User: How can an antibody grip a patch of exposed strands where greasy side chains lie among glutamines and arginines, beside a loop carrying a negative charge? The target is a DUF3143 domain-containing protein from Synechococcales.

Target sequence: MRALETWLADLGAVRSDQDACLWQWSQPLWSAQIRLDQEDLQVIWLQDGATSQRSFPYGLSRLDIEAAMRAGP

Starting antibody Fv: VH: EVQLVQSGAEVKKPGASVKVSCKASGYTFTSLAIHWVRQAPGQGLEWIGGIRPYNGDAFYRRKFQGRVTMTADTSTSTVYMELSSLRSEDTAVYYCARIESPSRLGFAYWGQGTLVTVSS VL: DVQVTQSPSSLSASVGDRVTITCRSSQSLTVLGILTVLSWYLHKPGKAPQLLIYEASKRASGVPDRFSGSGSGTDFTLTISSLQPEDFATYYCQQSKETPLTFGQGTKVEIK

Co-folded model of the target and the binder:
Amino acid sequence: MRALETWLADLGAVRSDQDACLWQWSQPLWSAQIRLDQEDLQVIWLQDGATSQRSFPYGLSRLDIEAAMRAGP
Amino acid sequence: EVQLVQSGAEVKKPGASVKVSCKASGYTFTSLAIHWVRQAPGQGLEWIGGIRPYNGDAFYRRKFQGRVTMTADTSTSTVYMELSSLRSEDTAVYYCARIESPSRLGFAYWGQGTLVTVSS
Amino acid sequence: DVQVTQSPSSLSASVGDRVTITCRSSQSLTVLGILTVLSWYLHKPGKAPQLLIYEASKRASGVPDRFSGSGSGTDFTLTISSLQPEDFATYYCQQSKETPLTFGQGTKVEIK
């Protein structure tokens, strides 16, 4: 099992039934679509009727990525 | 069941202000922003702005900046939109609206609309 | 800011006709190749707008399957496969990529 997939599951993200690289991470006030790409983790936040996006290289720590995901949008 | 119920029609003179209310029920009021959209006679839909009840932040379309104020009262689950320095072109039906969920965009829930008429 | 523009502004059609309405965005509405943030609404006089389509192609709950949406990037289409009398309305597209949220100018569909 990939360490990234375990980490996403531990955060409470849910893998898509139709795309194994696509995960949804739902929070009370926003949600995110997360794609495990070859070189980076791609994030789209949905909040307050609009979107924003960022990519995180896999070389970053999981704690730094988690903090950035929670701070953005 | 999610419901947005708005205050009744208003008639105003140019230069006055109007305050329209939108009372929310059927969900956790602080969970999602409430948006305001208007339609002037013979015109299309125009987004005005929105308010985040969970922190009180409002965000406005630039053309309304300085004339619109949105507030939320969490004790009554009600948002307000106040538009000042009214002009005849502000005559419109004003709607409050909400997205379905944080994961689905698009306004699934709408108030019934409030007609604001500005006439001399 | 993102603008969306509809075509045509109005049309007349008969019951049973196939109707096509287009929406063009000034910027791509397909975010990271993953999510397309374009919605379609139906609006009748005296009623609140009704969400028909979200994510360019997904029907909202309770919307008949004669309504379909398609497109990606900057070009989008709403299709009514067989126009019904209750489909007389004005239709709007709306982008959710960024604030200010913006609507197309509307397409009025008249039934003869």

Expert: It has to cover the nonpolar surface while offering partners to the polar groups it buries. In the starting design, VL lies over target Ile44 and Leu46 and pairs its backbone with target Thr51, while VH meets target Leu29, Trp30 and the loop residue Asp48. All structures and outcomes here are computed predictions, with no experiment behind them. Numbering runs sequentially along each chain, without an antibody numbering scheme.

User: What does the mutation VH R52Y do?

Expert: The modelled interaction gets far weaker. In CDR-H2, Arg52 rests against target Asp48 and forms a salt bridge with it. The tyrosine candidate cannot be placed reliably, so its contacts are unknown, but losing the positive partner for that carboxylate is a likely cause. The starting design remains the parent sequence.

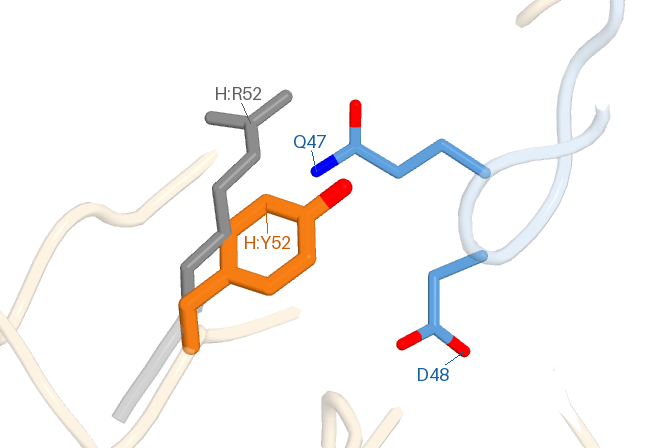
VH R52Y is shown with the old side chain in gray, the new one in orange, and target Gln47 and Asp48 in blue. In every panel, a dashed line is a polar contact in that particular model; some don't hold up in repeat predictions, and the text doesn't count them.

User: And VH S31D?

Expert: It leaves the modelled interaction about the same. Ser31 of CDR-H1 only grazes target Pro28 and Leu29, and aspartate just brushes Leu29, so the position seems peripheral. VH Leu105 picks up target Ala50 without evident benefit, and serine stays.

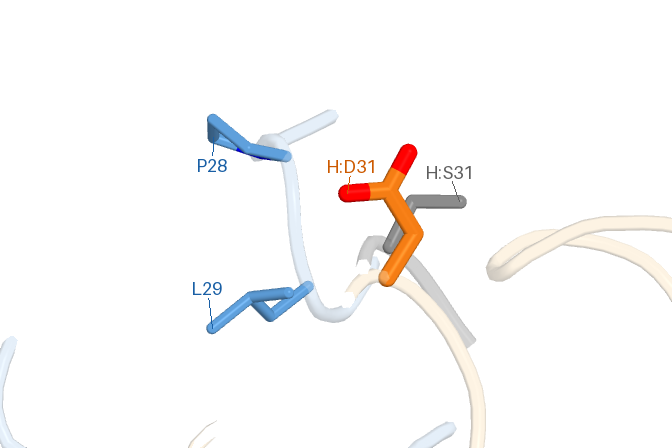
VH S31D is shown beside target Pro28 and Leu29.

User: How does VL G33E fare?

Expert: The modelled strength hardly changes. Glycine in CDR-L1 scarcely reaches target Arg35, whereas glutamate forms a salt bridge with it. The cost of taking water from the charges, or of losing glycine's backbone freedom, may cancel the attraction. The mutation is not kept.

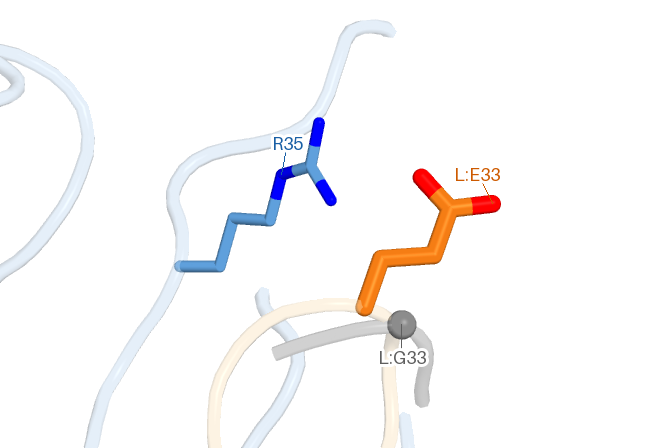
VL G33E appears with target Arg35.

User: What about VL V31W + S96N?

Expert: Together they make no appreciable difference to the modelled interaction. Tryptophan keeps valine's contacts with target Ile44 and Gln53, extends over Thr51 and Ser52, and hydrogen-bonds to Thr51. In CDR-L3, Asn96 trades serine's backbone pairing with target Thr51 for a hydrogen bond to the Gly49 backbone. Gains and losses may offset each other, and neither mutation goes forward.

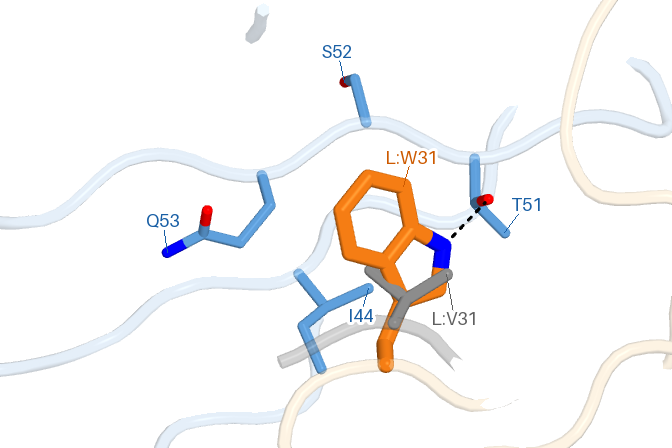
VL V31W is drawn with target Ile44, Thr51, Ser52 and Gln53.

User: What happens with VH Y54M + L105N?

Expert: This candidate has a weaker modelled interaction and is dropped. Met54 still touches target Leu29 but lacks tyrosine's hydrogen bond to Gln47. In CDR-H3, Asn105 keeps target Leu46 but loses Gly49, and VL Leu35 also loses target Leu46. Either the missing hydroxyl or a polar amide beside a greasy patch could be responsible.

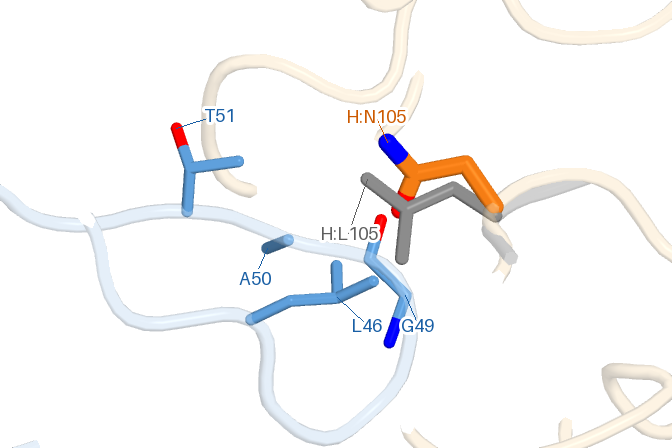
VH L105N is shown with target Leu46, Gly49, Ala50 and Thr51.

User: And VH P102I + VL L32F?

Expert: The modelled interaction gets stronger, and this candidate becomes the parent sequence. VL Leu32 covers target Ile44 and Gln53; phenylalanine also reaches Gln42, Arg54 and Ser55, with a backbone hydrogen bond to Arg35. VH Ile102 lies against target Trp30 and Ser31, where proline meets Leu29 and Trp30, and retains the backbone bond to Ser31. A broad ring plausibly suits the flat strand surface, but the pair shares the credit.

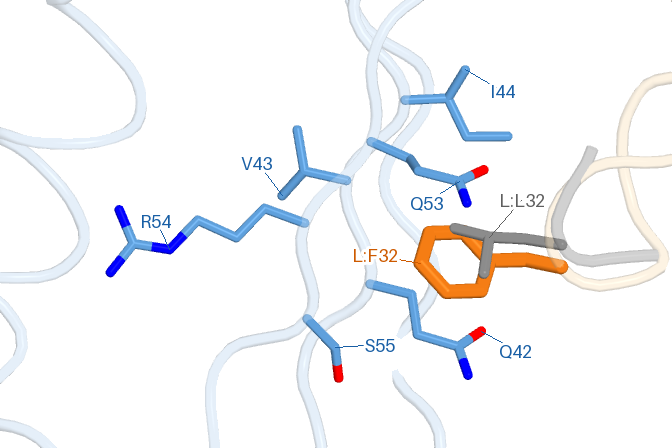
VL L32F is drawn with target Gln42 to Ile44 and Gln53 to Ser55.

User: What comes of VH E100G + I102P?

Expert: They weaken the modelled interaction, so the parent sequence stands. Restoring proline preserves the backbone bond to target Ser31 but gives up isoleucine's packing against Trp30 and Ser31. VH position 100 has no lasting target contact either way, although glycine could loosen CDR-H3. The two effects cannot be separated here.

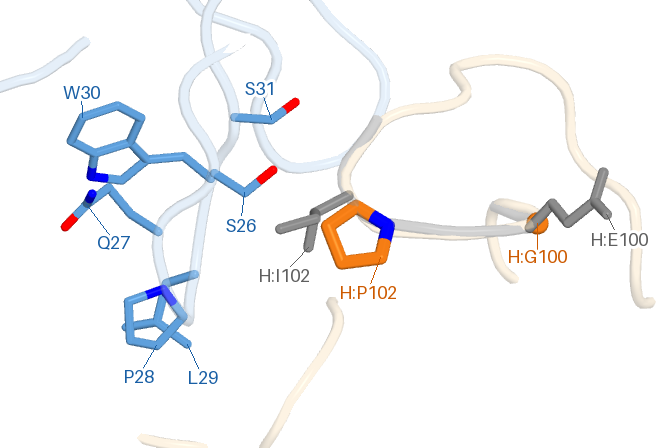
VH E100G + I102P appears alongside target Ser26 through Ser31.

User: What does VL F32R do?

Expert: The modelled interaction is weaker with arginine. It hydrogen-bonds to target Gln42 and Gln53 and still lies against Ile44, Gln53 and Arg54, but the packing with Gln42 and Ser55 and the backbone bond to Arg35 disappear. VL Ile34 also loses target Leu22. A flexible cation near target arginines probably fits less well than a ring, and VL Phe32 stays.

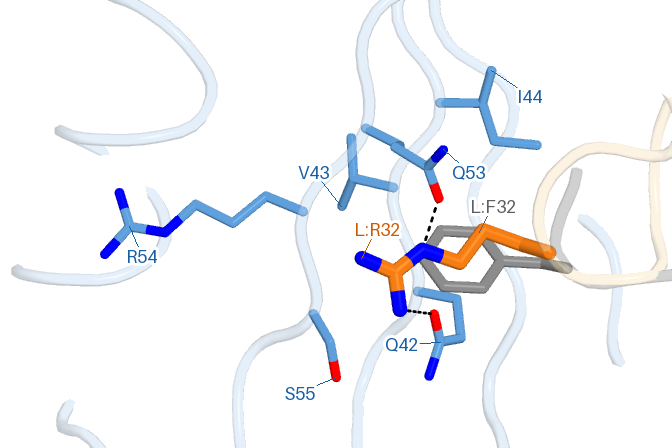
VL F32R is shown with target Gln42 to Ile44 and Gln53 to Ser55.

User: How about VL T99Y?

Expert: This mutation strengthens the modelled interaction and joins the parent sequence. Threonine in CDR-L3 only skims target Ala50. Tyrosine settles against it and hydrogen-bonds to the backbone of target Asp48. Its length probably lets it span the gap, bringing both a packing surface and a hydroxyl to the loop.

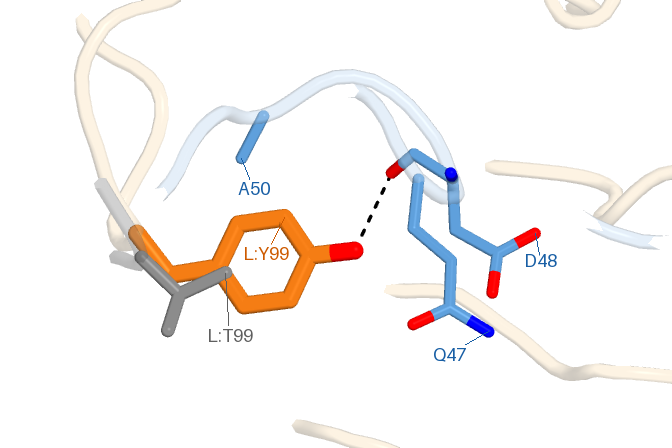
VL T99Y is drawn beside target Gln47, Asp48 and Ala50.

User: And VL F32I?

Expert: A weaker modelled interaction results. Isoleucine holds target Gln42, Ile44 and Gln53 and makes a backbone hydrogen bond to Arg35, but falls short of Arg54 and Ser55. Being hydrophobic is apparently not enough without the ring's reach, and phenylalanine is retained.

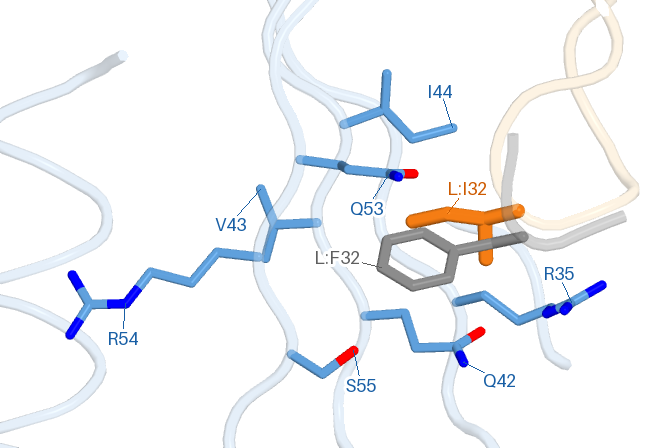
VL F32I appears with target Arg35, Gln42 to Ile44 and Gln53 to Ser55.

User: What happens with VL V31I?

Expert: The modelled interaction grows stronger, making this candidate the parent sequence. Isoleucine keeps valine's contacts with target Ile44 and Gln53 and adds Thr51, perhaps filling a small gap with its extra carbon. Tryptophan also reaches Thr51 without a net gain, so fit may matter more than coverage, though the accompanying VL S96N clouds that comparison.

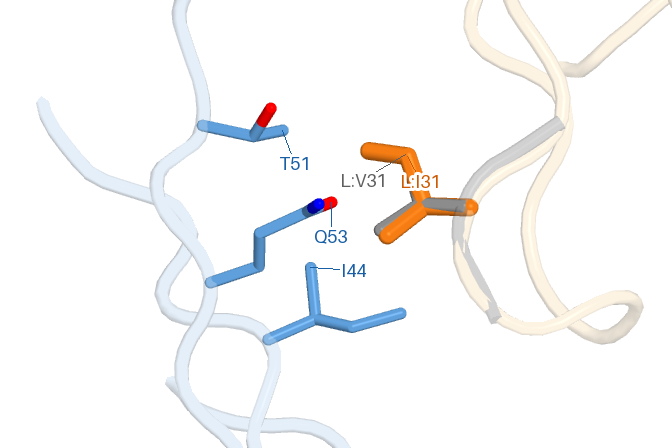
VL V31I is shown with target Ile44, Thr51 and Gln53.

User: How does VH I102V fare?

Expert: The modelled interaction holds about steady. Valine loses isoleucine's packing against target Ser31 but keeps the backbone bond to it and the contacts with Leu29 and Trp30. Either branched side chain seems adequate, and isoleucine stays.

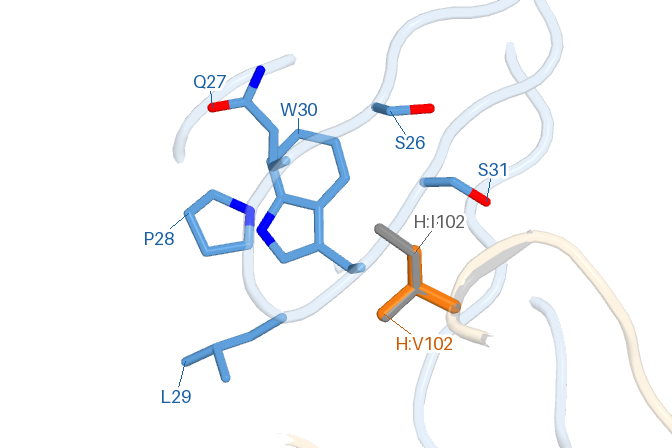
VH I102V is drawn alongside target Ser26 through Ser31.

User: What about VL K97Y?

Expert: There is no real shift in modelled strength. Lysine and tyrosine both hydrogen-bond to target Thr51 through their backbone. Tyrosine adds a bond to target Gln53, which may merely replace one to water. The parent sequence keeps lysine.

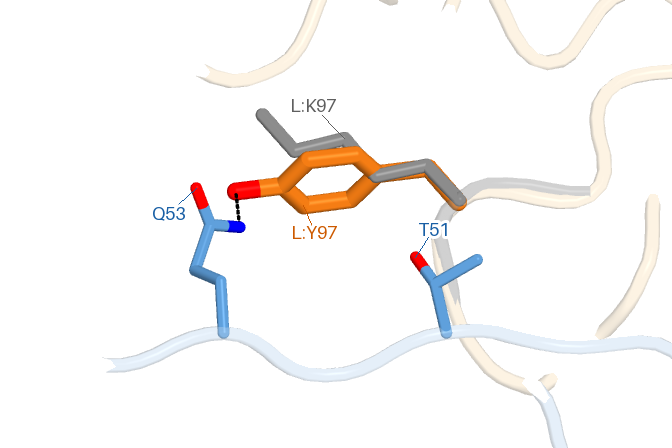
VL K97Y appears with target Thr51 and Gln53.

User: And VH R104Y?

Expert: The modelled interaction is essentially unchanged. Both side chains make only glancing contact with target Leu46, so exchanging a charge for a ring probably alters little that the target meets. The mutation is set aside.

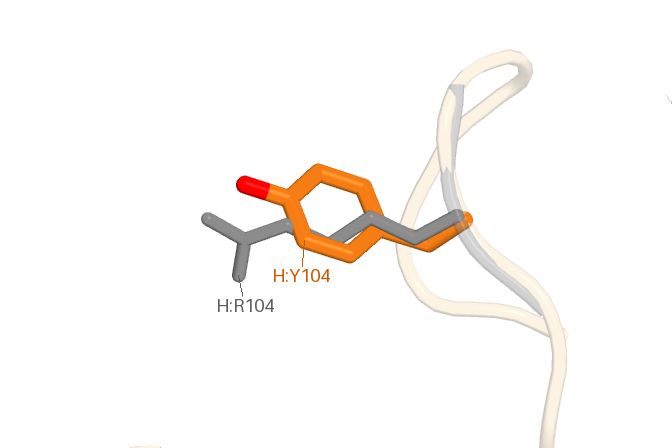
VH R104Y is shown with no target residue close enough to be drawn.

User: What does VH S103N do?

Expert: This candidate roughly matches the parent sequence in modelled strength. Serine now only brushes target Gln24, Ser31 and Leu46, while asparagine hydrogen-bonds to Gln24, Ser26 and Ser31. The new bonds may just repay the cost of dehydrating these polar groups. Serine is kept.

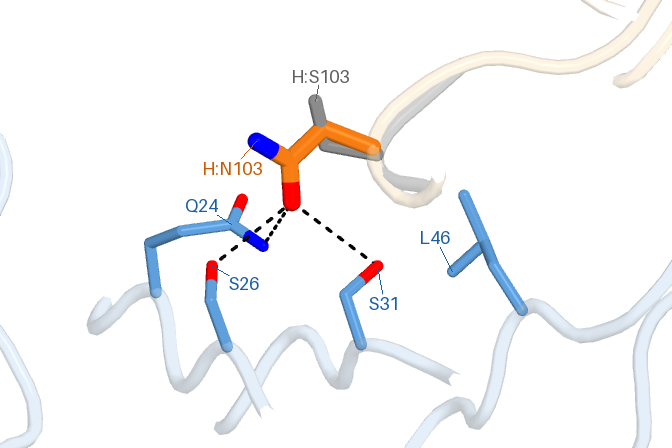
VH S103N is drawn with target Gln24, Ser26, Ser31 and Leu46.

User: How about VL K97L?

Expert: The modelled interaction stays much as it is, and the mutation is not adopted. Leucine preserves lysine's backbone bonds to target Thr51. With lysine, tyrosine and leucine faring alike, the main chain appears to do the work here.

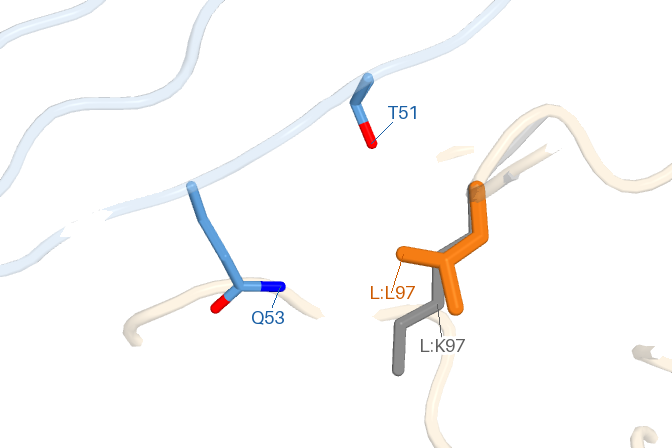
VL K97L is shown beside target Thr51 and Gln53.

User: What happens with VL L35P?

Expert: It makes the modelled interaction much weaker, so leucine stays. Leucine covers target Ile44 and Leu46, whereas proline merely grazes Gln33. Its neighbours shift too: VL Ile31 loses target Gln53, VL Ile34 loses target Arg35, and VL Phe32 trades packing against target Arg54 for Arg35. Proline probably both uncovers the hydrophobic patch and distorts CDR-L1.

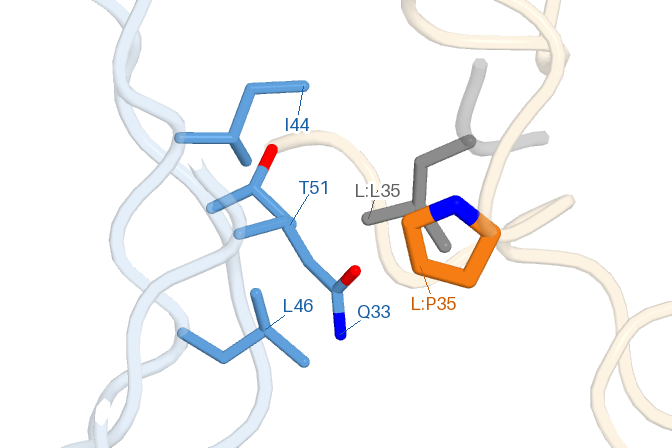
VL L35P appears with target Gln33, Ile44, Leu46 and Thr51.

User: Which design comes out best overall?

Expert: It is the one carrying VH P102I and VL V31I + L32F + T99Y. Its modelled interaction is far stronger than that of the starting design, and its interface is predicted with confidence.

Final sequence: VH: EVQLVQSGAEVKKPGASVKVSCKASGYTFTSLAIHWVRQAPGQGLEWIGGIRPYNGDAFYRRKFQGRVTMTADTSTSTVYMELSSLRSEDTAVYYCARIESISRLGFAYWGQGTLVTVSS VL: DVQVTQSPSSLSASVGDRVTITCRSSQSLTIFGILTVLSWYLHKPGKAPQLLIYEASKRASGVPDRFSGSGSGTDFTLTISSLQPEDFATYYCQQSKEYPLTFGQGTKVEIK

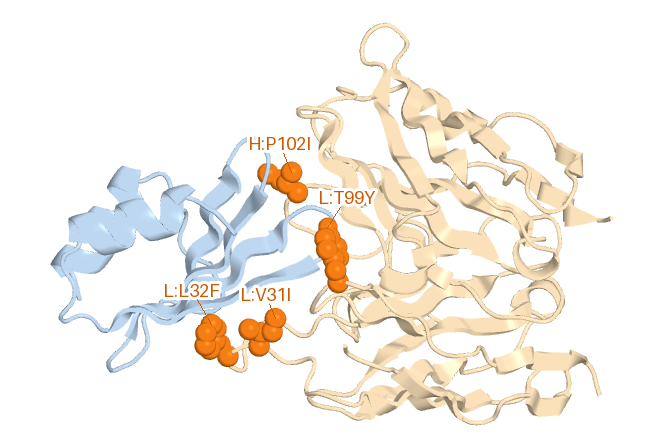
The whole final complex shows the target in pale blue and the binder in pale orange, with side chains that differ from the start as orange spheres.

User: So what does this target want from a binder?

Expert: The predictions favor a hydrophobic CDR-L1 over the strands around target Ile44: isoleucine at VL 31, a broad aromatic ring at VL 32, and aliphatic VL Ile34 and Leu35. At the target's Asp48 loop, they favor the positive charge of VH Arg52, with VH His35 and VL Tyr99 bonding to the loop backbone.

The preferred models also place a branched nonpolar residue at VH 102 against target Leu29 and Trp30, and pair the VL 96 and 97 backbone with target Thr51, leaving the side chain at 97 fairly free. They keep VH Tyr54 by target Gln47 and VH Leu105 on target Leu46, though the separate value of each is unresolved.

They argue against replacing VH Arg52 with a neutral ring, putting proline at VL 35, or making VL 32 smaller or positively charged. Extra salt bridges or hydrogen bonds alone, as at VL 33, VL 97 and VH 103, bring no clear predicted gain. The predictions instead favor extending close packing while preserving the polar contacts around target Asp48.